Designing a nanobody against a bacterial TLDc domain-containing protein

The target is a bacterial TLDc domain-containing protein: MRIVKMERRSGGCDYWAIASSSYKTSNLWGFLSQLQSNTDVLIAMAKESDMNGCLNMFHIFTVESNVYIGCVCNKFTPEKCILLKDDTRYFFKTTKQGFINLAHQWVKIYEQGPPGISIEEVSSDEWQVESMTKQDIEHYKELADRKTGLILGGTARNEKNDASIQQ

The starting nanobody, numbered sequentially along its chain: QVQLVESGGGSVQAGGSLRLSCAASGYTISNNAMAWFRQAPGKGDERVAVIYTLLSATNYADSVKGRFTISQDNAKNTVYLQMNSLKPEDTALYYCASSKYYSGPSDFTNWGQGTQVTVSS

All structures and binding effects described here are computed predictions, and none is an experimental measurement.

Round 1. The starting nanobody has no reliably modelled position on the target, so the contacts of its A57 (CDR2) and G104 (CDR3) are unknown. What does A57V/G104R do?

Result: The variant underperforms the start in silico, and the start remains the current lead. Placement is still uncertain, so there are no contacts to explain the decline.

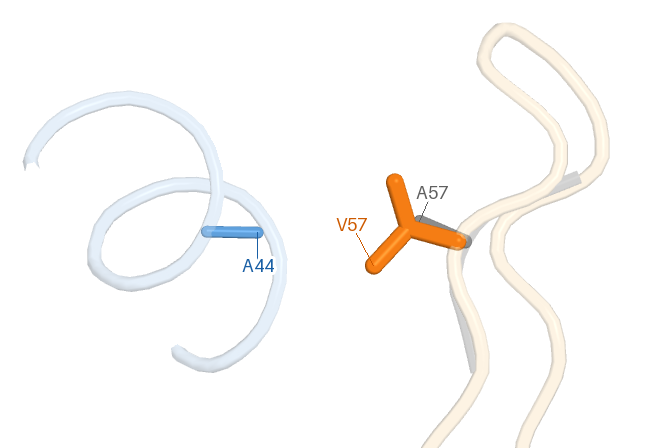
A57V near target A44, with the old binder laid onto the new pose; close-ups show the old side chain in gray, the new one in orange and target residues in blue. In every panel, a dashed line is a polar contact in that particular model; the text goes by what most predictions agree on, which may be fewer bonds.

Round 2. Binder Y102, in CDR3, likewise has no assignable contacts. How does A57S/Y102K fare?

Result: It outperforms the start by a wide margin in silico and becomes the current lead. The nanobody now has a defined position, with S57 resting on target M45 and hydrogen bonding to the backbone of target N52, while K102 grazes target D40. The small hydroxyl side chain and the positive charge near an acid may both help, but their effects are not separated.

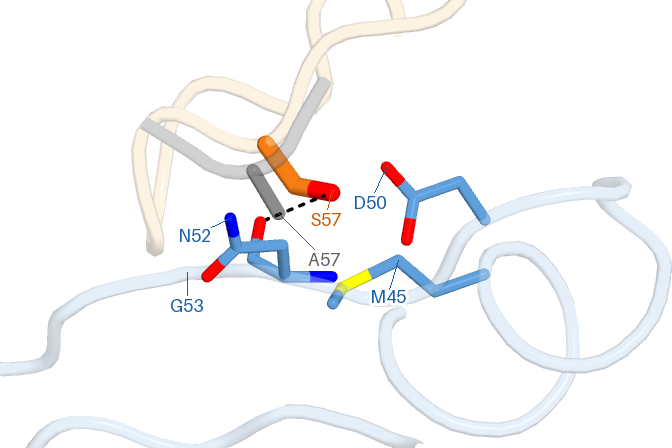
A57S with target M45, D50, N52 and G53.

Round 3. Binder Y52 in CDR2 lies against target V41, A44, M45 and E48, hydrogen bonding to the last, while S99 and G104 in CDR3 make no lasting contact. What follows from Y52I/S99R/G104D?

Result: This design outperforms the current lead in silico and replaces it. I52 keeps target A44 and M45, R99 forms a salt bridge with target E48, and D104 brushes target K47. Binder L54 and K102 settle against target V41 and D40 respectively, and the T58 backbone bonds to target N52. Binder N31 loses a hydrogen bond to target N38, and S57 leaves target M45. Plausibly, isoleucine suits the nonpolar helix face while arginine serves the acid beside it.

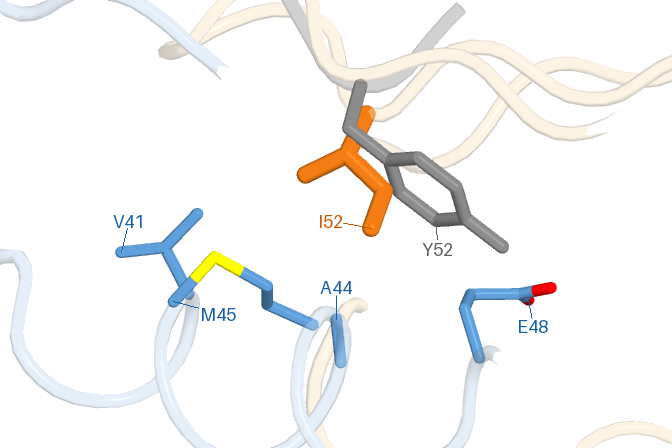
Y52I with target V41, A44, M45 and E48.

Round 4. In CDR3, K102 touches target D40 and pairs with target E111, P105 leans on target K47, and T109 has no regular partner. What is the effect of K102R/P105V/T109D?

Result: In silico it underperforms badly, and the current lead stands. R102 forms salt bridges with both target acids, but V105 hardly reaches target K47, and binder T58 loses its backbone bond. Removing proline may cost both packing and loop rigidity, though the combination cannot establish that.

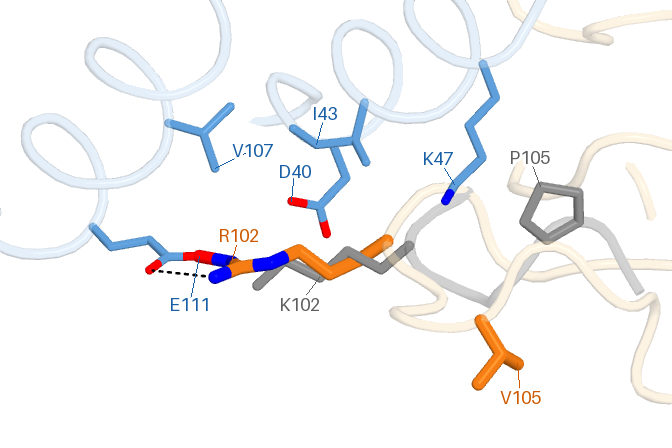
K102R and P105V with target D40, I43, K47, V107 and E111.

Round 5. Binder N32 in CDR1 has no consistent contact, the T58 backbone in CDR2 bonds to target N52, and K102 meets target D40 and E111. How does N32Y/T58K/K102R compare?

Result: The trio outperforms the current lead in silico and is carried forward. R102 bridges target D40 and E111 and also lies against target I43. Y32 finds no steady partner, and K58 only skims target N52. Target M45 regains binder S57 but loses binder L55. Arginine's broad charged group seems well suited to spanning two acids, and its presence here suggests it was not, by itself, the trouble in round 4.

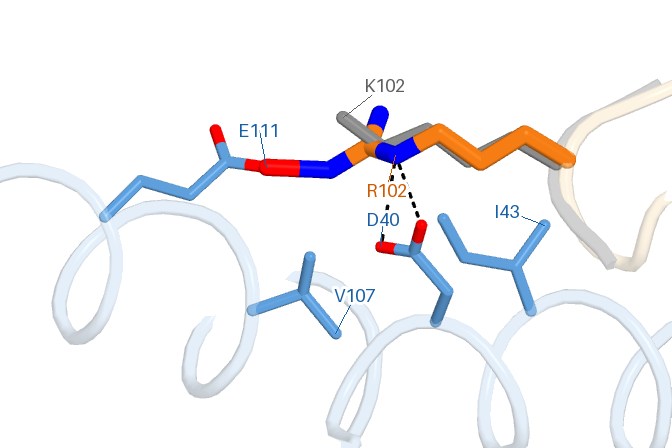
K102R with target D40, I43, V107 and E111.

Round 6. Binder T109 still has no sustained contact with the target. What does T109D do alone?

Result: The two designs are about level in silico, so T109 stays. D109 does not engage the target either. By elimination, P105V becomes the likeliest cause of the loss in round 4.

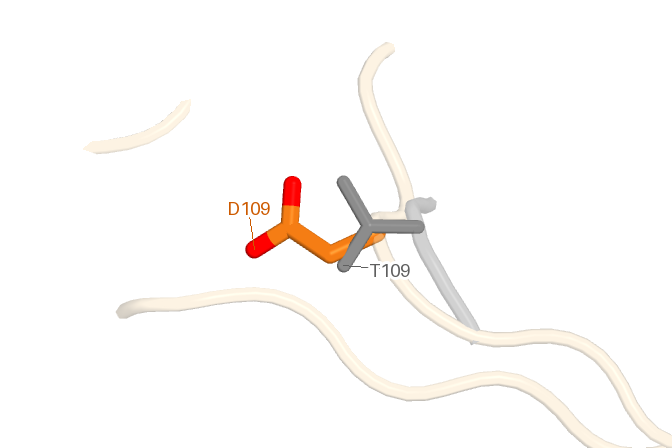
T109D, with no target residue close enough to draw.

Round 7. Binder L55 in CDR2 nestles among target F31, V41, G53 and C54, sharing a backbone hydrogen bond with C54. Nearby S57 contacts target M45 and N52. What happens with L55W/S57H?

Result: The pair underperforms heavily in silico and is dropped. The nanobody can no longer be placed with confidence. Both side chains grow, so crowding where CDR2 meets the target strand is a reasonable guess.

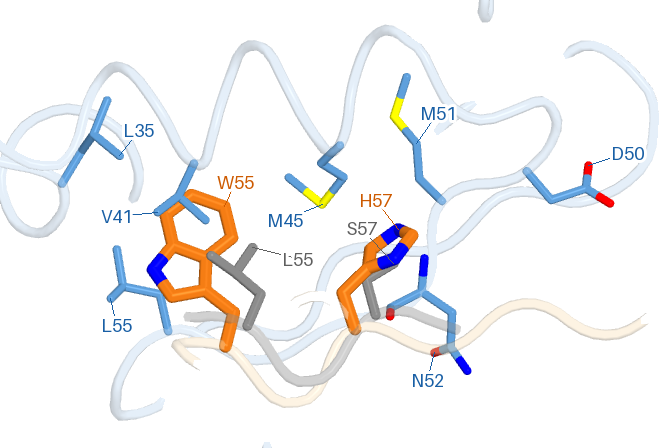
L55W and S57H with target L35, V41, M45, D50, M51, N52 and L55.

Round 8. Binder L54 in CDR2 touches target N38 and V41, and Y101 in CDR3 covers target D40, V41 and A44. Where does L54M/Y101S land?

Result: It greatly underperforms the current lead in silico and is not kept. No dependable pose emerges. Serine probably cannot cover the helix as the aromatic ring does, although methionine may share the blame.

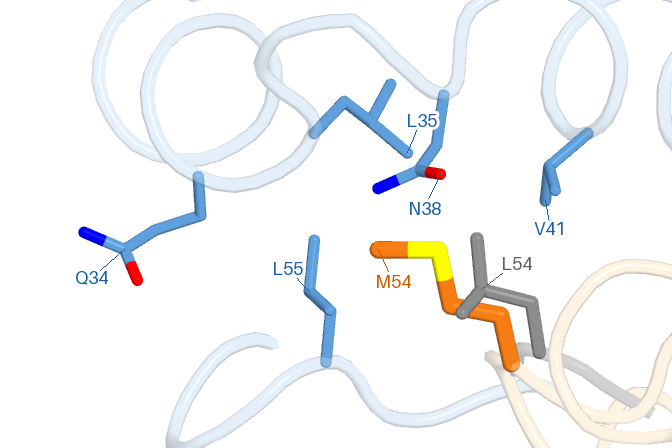
L54M with target Q34, L35, N38, V41 and L55.

Round 9. Binder R102 lies against target D40 and I43, with salt bridges to D40 and E111. What comes of R102M?

Result: Methionine underperforms arginine in silico, so R102 remains. M102 still touches target D40 and I43, and its backbone bonds to target K47, but both salt bridges are gone. This single substitution suggests that charge contributes something a long side chain alone cannot.

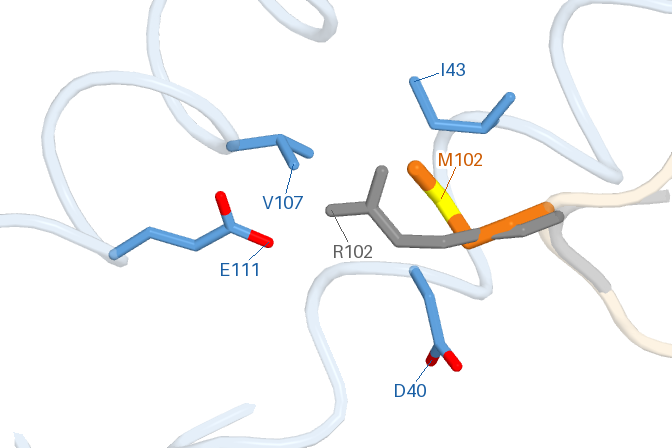
R102M with target D40, I43, V107 and E111.

Round 10. Binder L54 again starts on target N38 and V41, and Y101 on target D40, V41 and A44. How does L54M/Y101I do?

Result: The design underperforms sharply in silico and is set aside, with no trustworthy placement. A branched hydrophobic side chain may be a poor stand-in for a flat ring. However, L54M is shared with round 8 and could contribute to both losses.

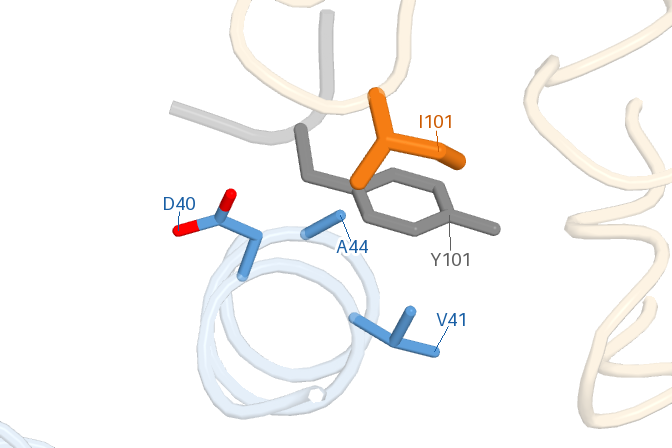
Y101I with target D40, V41 and A44.

Round 11. Binder S57 contacts target M45 and N52. N59, also in CDR2, rests on target E48 and D50 and hydrogen bonds to target S49 and the D50 backbone. In CDR3, the S103 backbone bonds to target K47. What does S57F/N59S/S103E bring?

Result: In silico it underperforms by a large margin, leaving the current lead unchanged. The pose becomes uncertain. Phenylalanine may be too bulky, serine too short to replace asparagine's bonds, or glutamate unwelcome near an acidic surface.

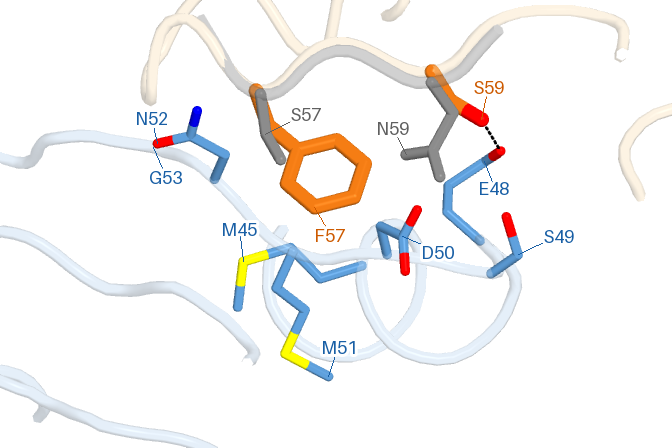
S57F and N59S with target M45, E48, S49, D50, M51, N52 and G53.

Round 12. Binder F108 in CDR3 makes no persistent target contact. What is the outcome of F108Y?

Result: Tyrosine outperforms phenylalanine in silico, and this variant becomes the current lead. Y108 has no persistent contact either, but binder L55 regains target M45. The added hydroxyl may act indirectly through loop shape, though the contacts do not show how.

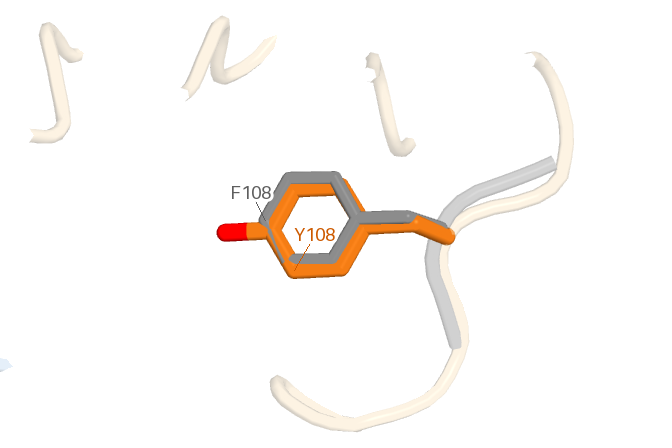
F108Y, with no target residue near enough to be shown.

Round 13. Binder L55 now touches target F31, V41, M45, G53 and L55, and binder Y101 covers target D40, V41 and A44. Binder R102 keeps its contacts with target D40, I43 and E111, plus a backbone bond to target K47. How does L55F/Y101G/R102S perform?

Result: It underperforms severely in silico and is discarded. F55 stays in the hydrophobic patch, reaches target L42 and retains the bond to target C54. G101 makes only a backbone bond to target K47, and S102 only a hydrogen bond to target D40. Losing the tyrosine ring and the salt bridges probably outweighs some added packing by binder I52 and L54.

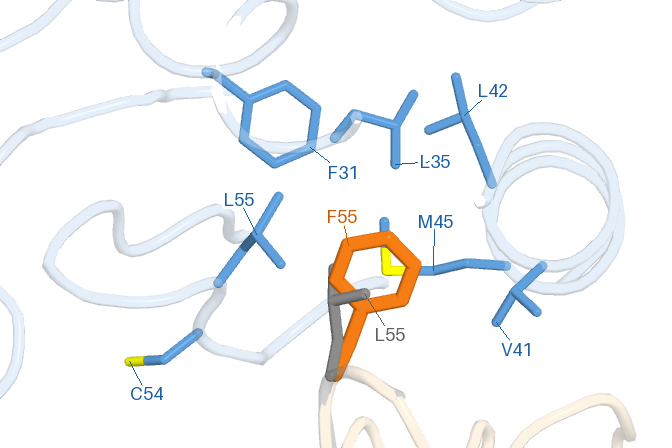
L55F with target F31, L35, V41, L42, M45, C54 and L55.

Round 14. Binder S57 meets target M45 and N52, R102 spans target D40 and E111, and the S103 backbone bonds to target K47. What about S57A/R102S/S103G?

Result: The current lead holds, as the variant strongly underperforms it in silico. A57 only grazes target N52 and G53, S102 scarcely meets target D40, and G103 has no stable contact. Binder N59 also slips off target E48. The loss of several polar interactions at once is the likely cause.

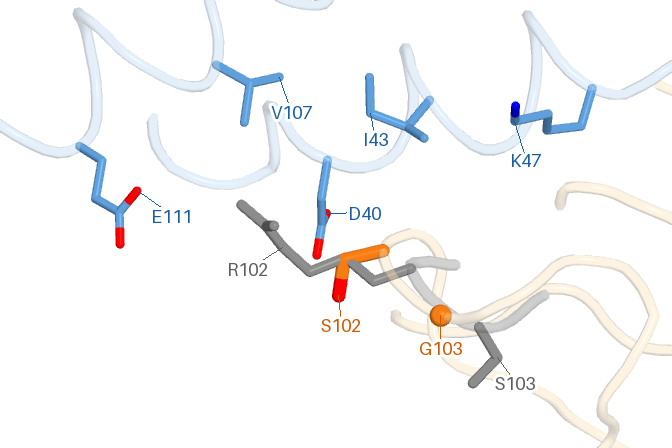
R102S and S103G with target D40, I43, K47, V107 and E111.

Round 15. Binder Y101 lies across target D40, V41 and A44. What does Y101N do on its own?

Result: Asparagine underperforms tyrosine by a wide margin in silico, and Y101 is retained. N101 touches the same residues and even adds a backbone hydrogen bond with target A44, so the contacts alone do not explain the drop. The larger ring presumably buries more of the helix surface.

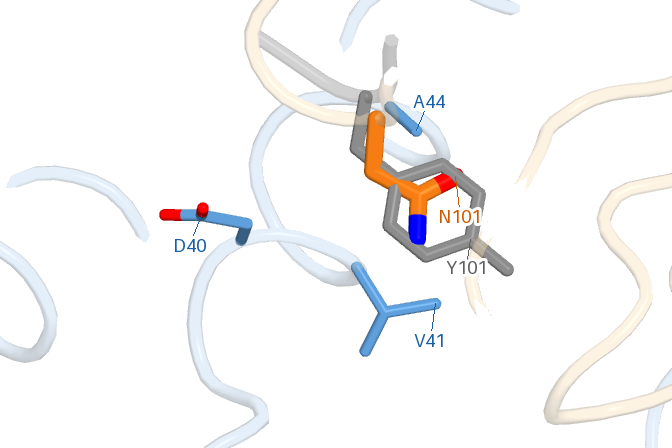
Y101N with target D40, V41 and A44.

The best design overall comes from round 12 and far outperforms the start in silico, with a confidently predicted interface. It carries N32Y/Y52I/A57S/T58K/S99R/Y102R/G104D/F108Y.

Its sequence is: QVQLVESGGGSVQAGGSLRLSCAASGYTISNYAMAWFRQAPGKGDERVAVIITLLSSKNYADSVKGRFTISQDNAKNTVYLQMNSLKPEDTALYYCASRKYRSDPSDYTNWGQGTQVTVSS

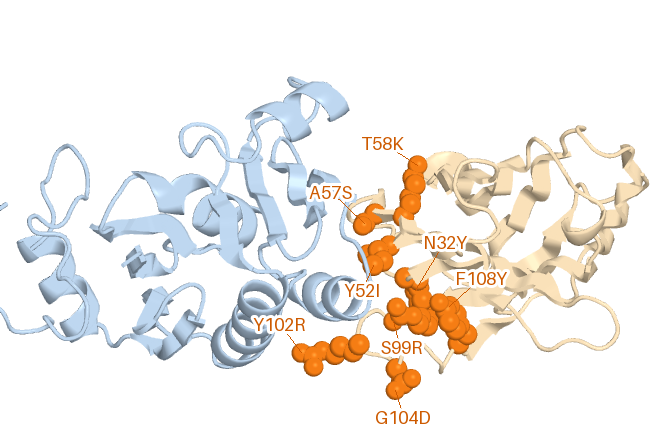
The final complex, with the target in pale blue, the binder in pale orange and side chains that differ from the start as orange spheres.

The predictions favor a binder that covers the target's nonpolar surface around F31, V41, A44 and M45, using aliphatic side chains at binder positions 52, 54 and 55 and tyrosine at 101. Beside that patch they favor positive charge, with binder R102 between target D40 and E111, and binder R99 and framework R47 paired with target E48. Along the target's loop and strand, compact polar residues at binder 57 and 59 supply hydrogen bonds, while the binder's S103 backbone and P105 hold target K47. Tyrosine is preferred to phenylalanine at binder 108, apparently for indirect reasons.

The clearest things to avoid in the binder are trading the Y101 ring for a small side chain and removing the charge at 102. Combined substitutions also argue, less directly, against bulky residues at 57, tryptophan at 55, and replacing L54, N59, S103 or P105.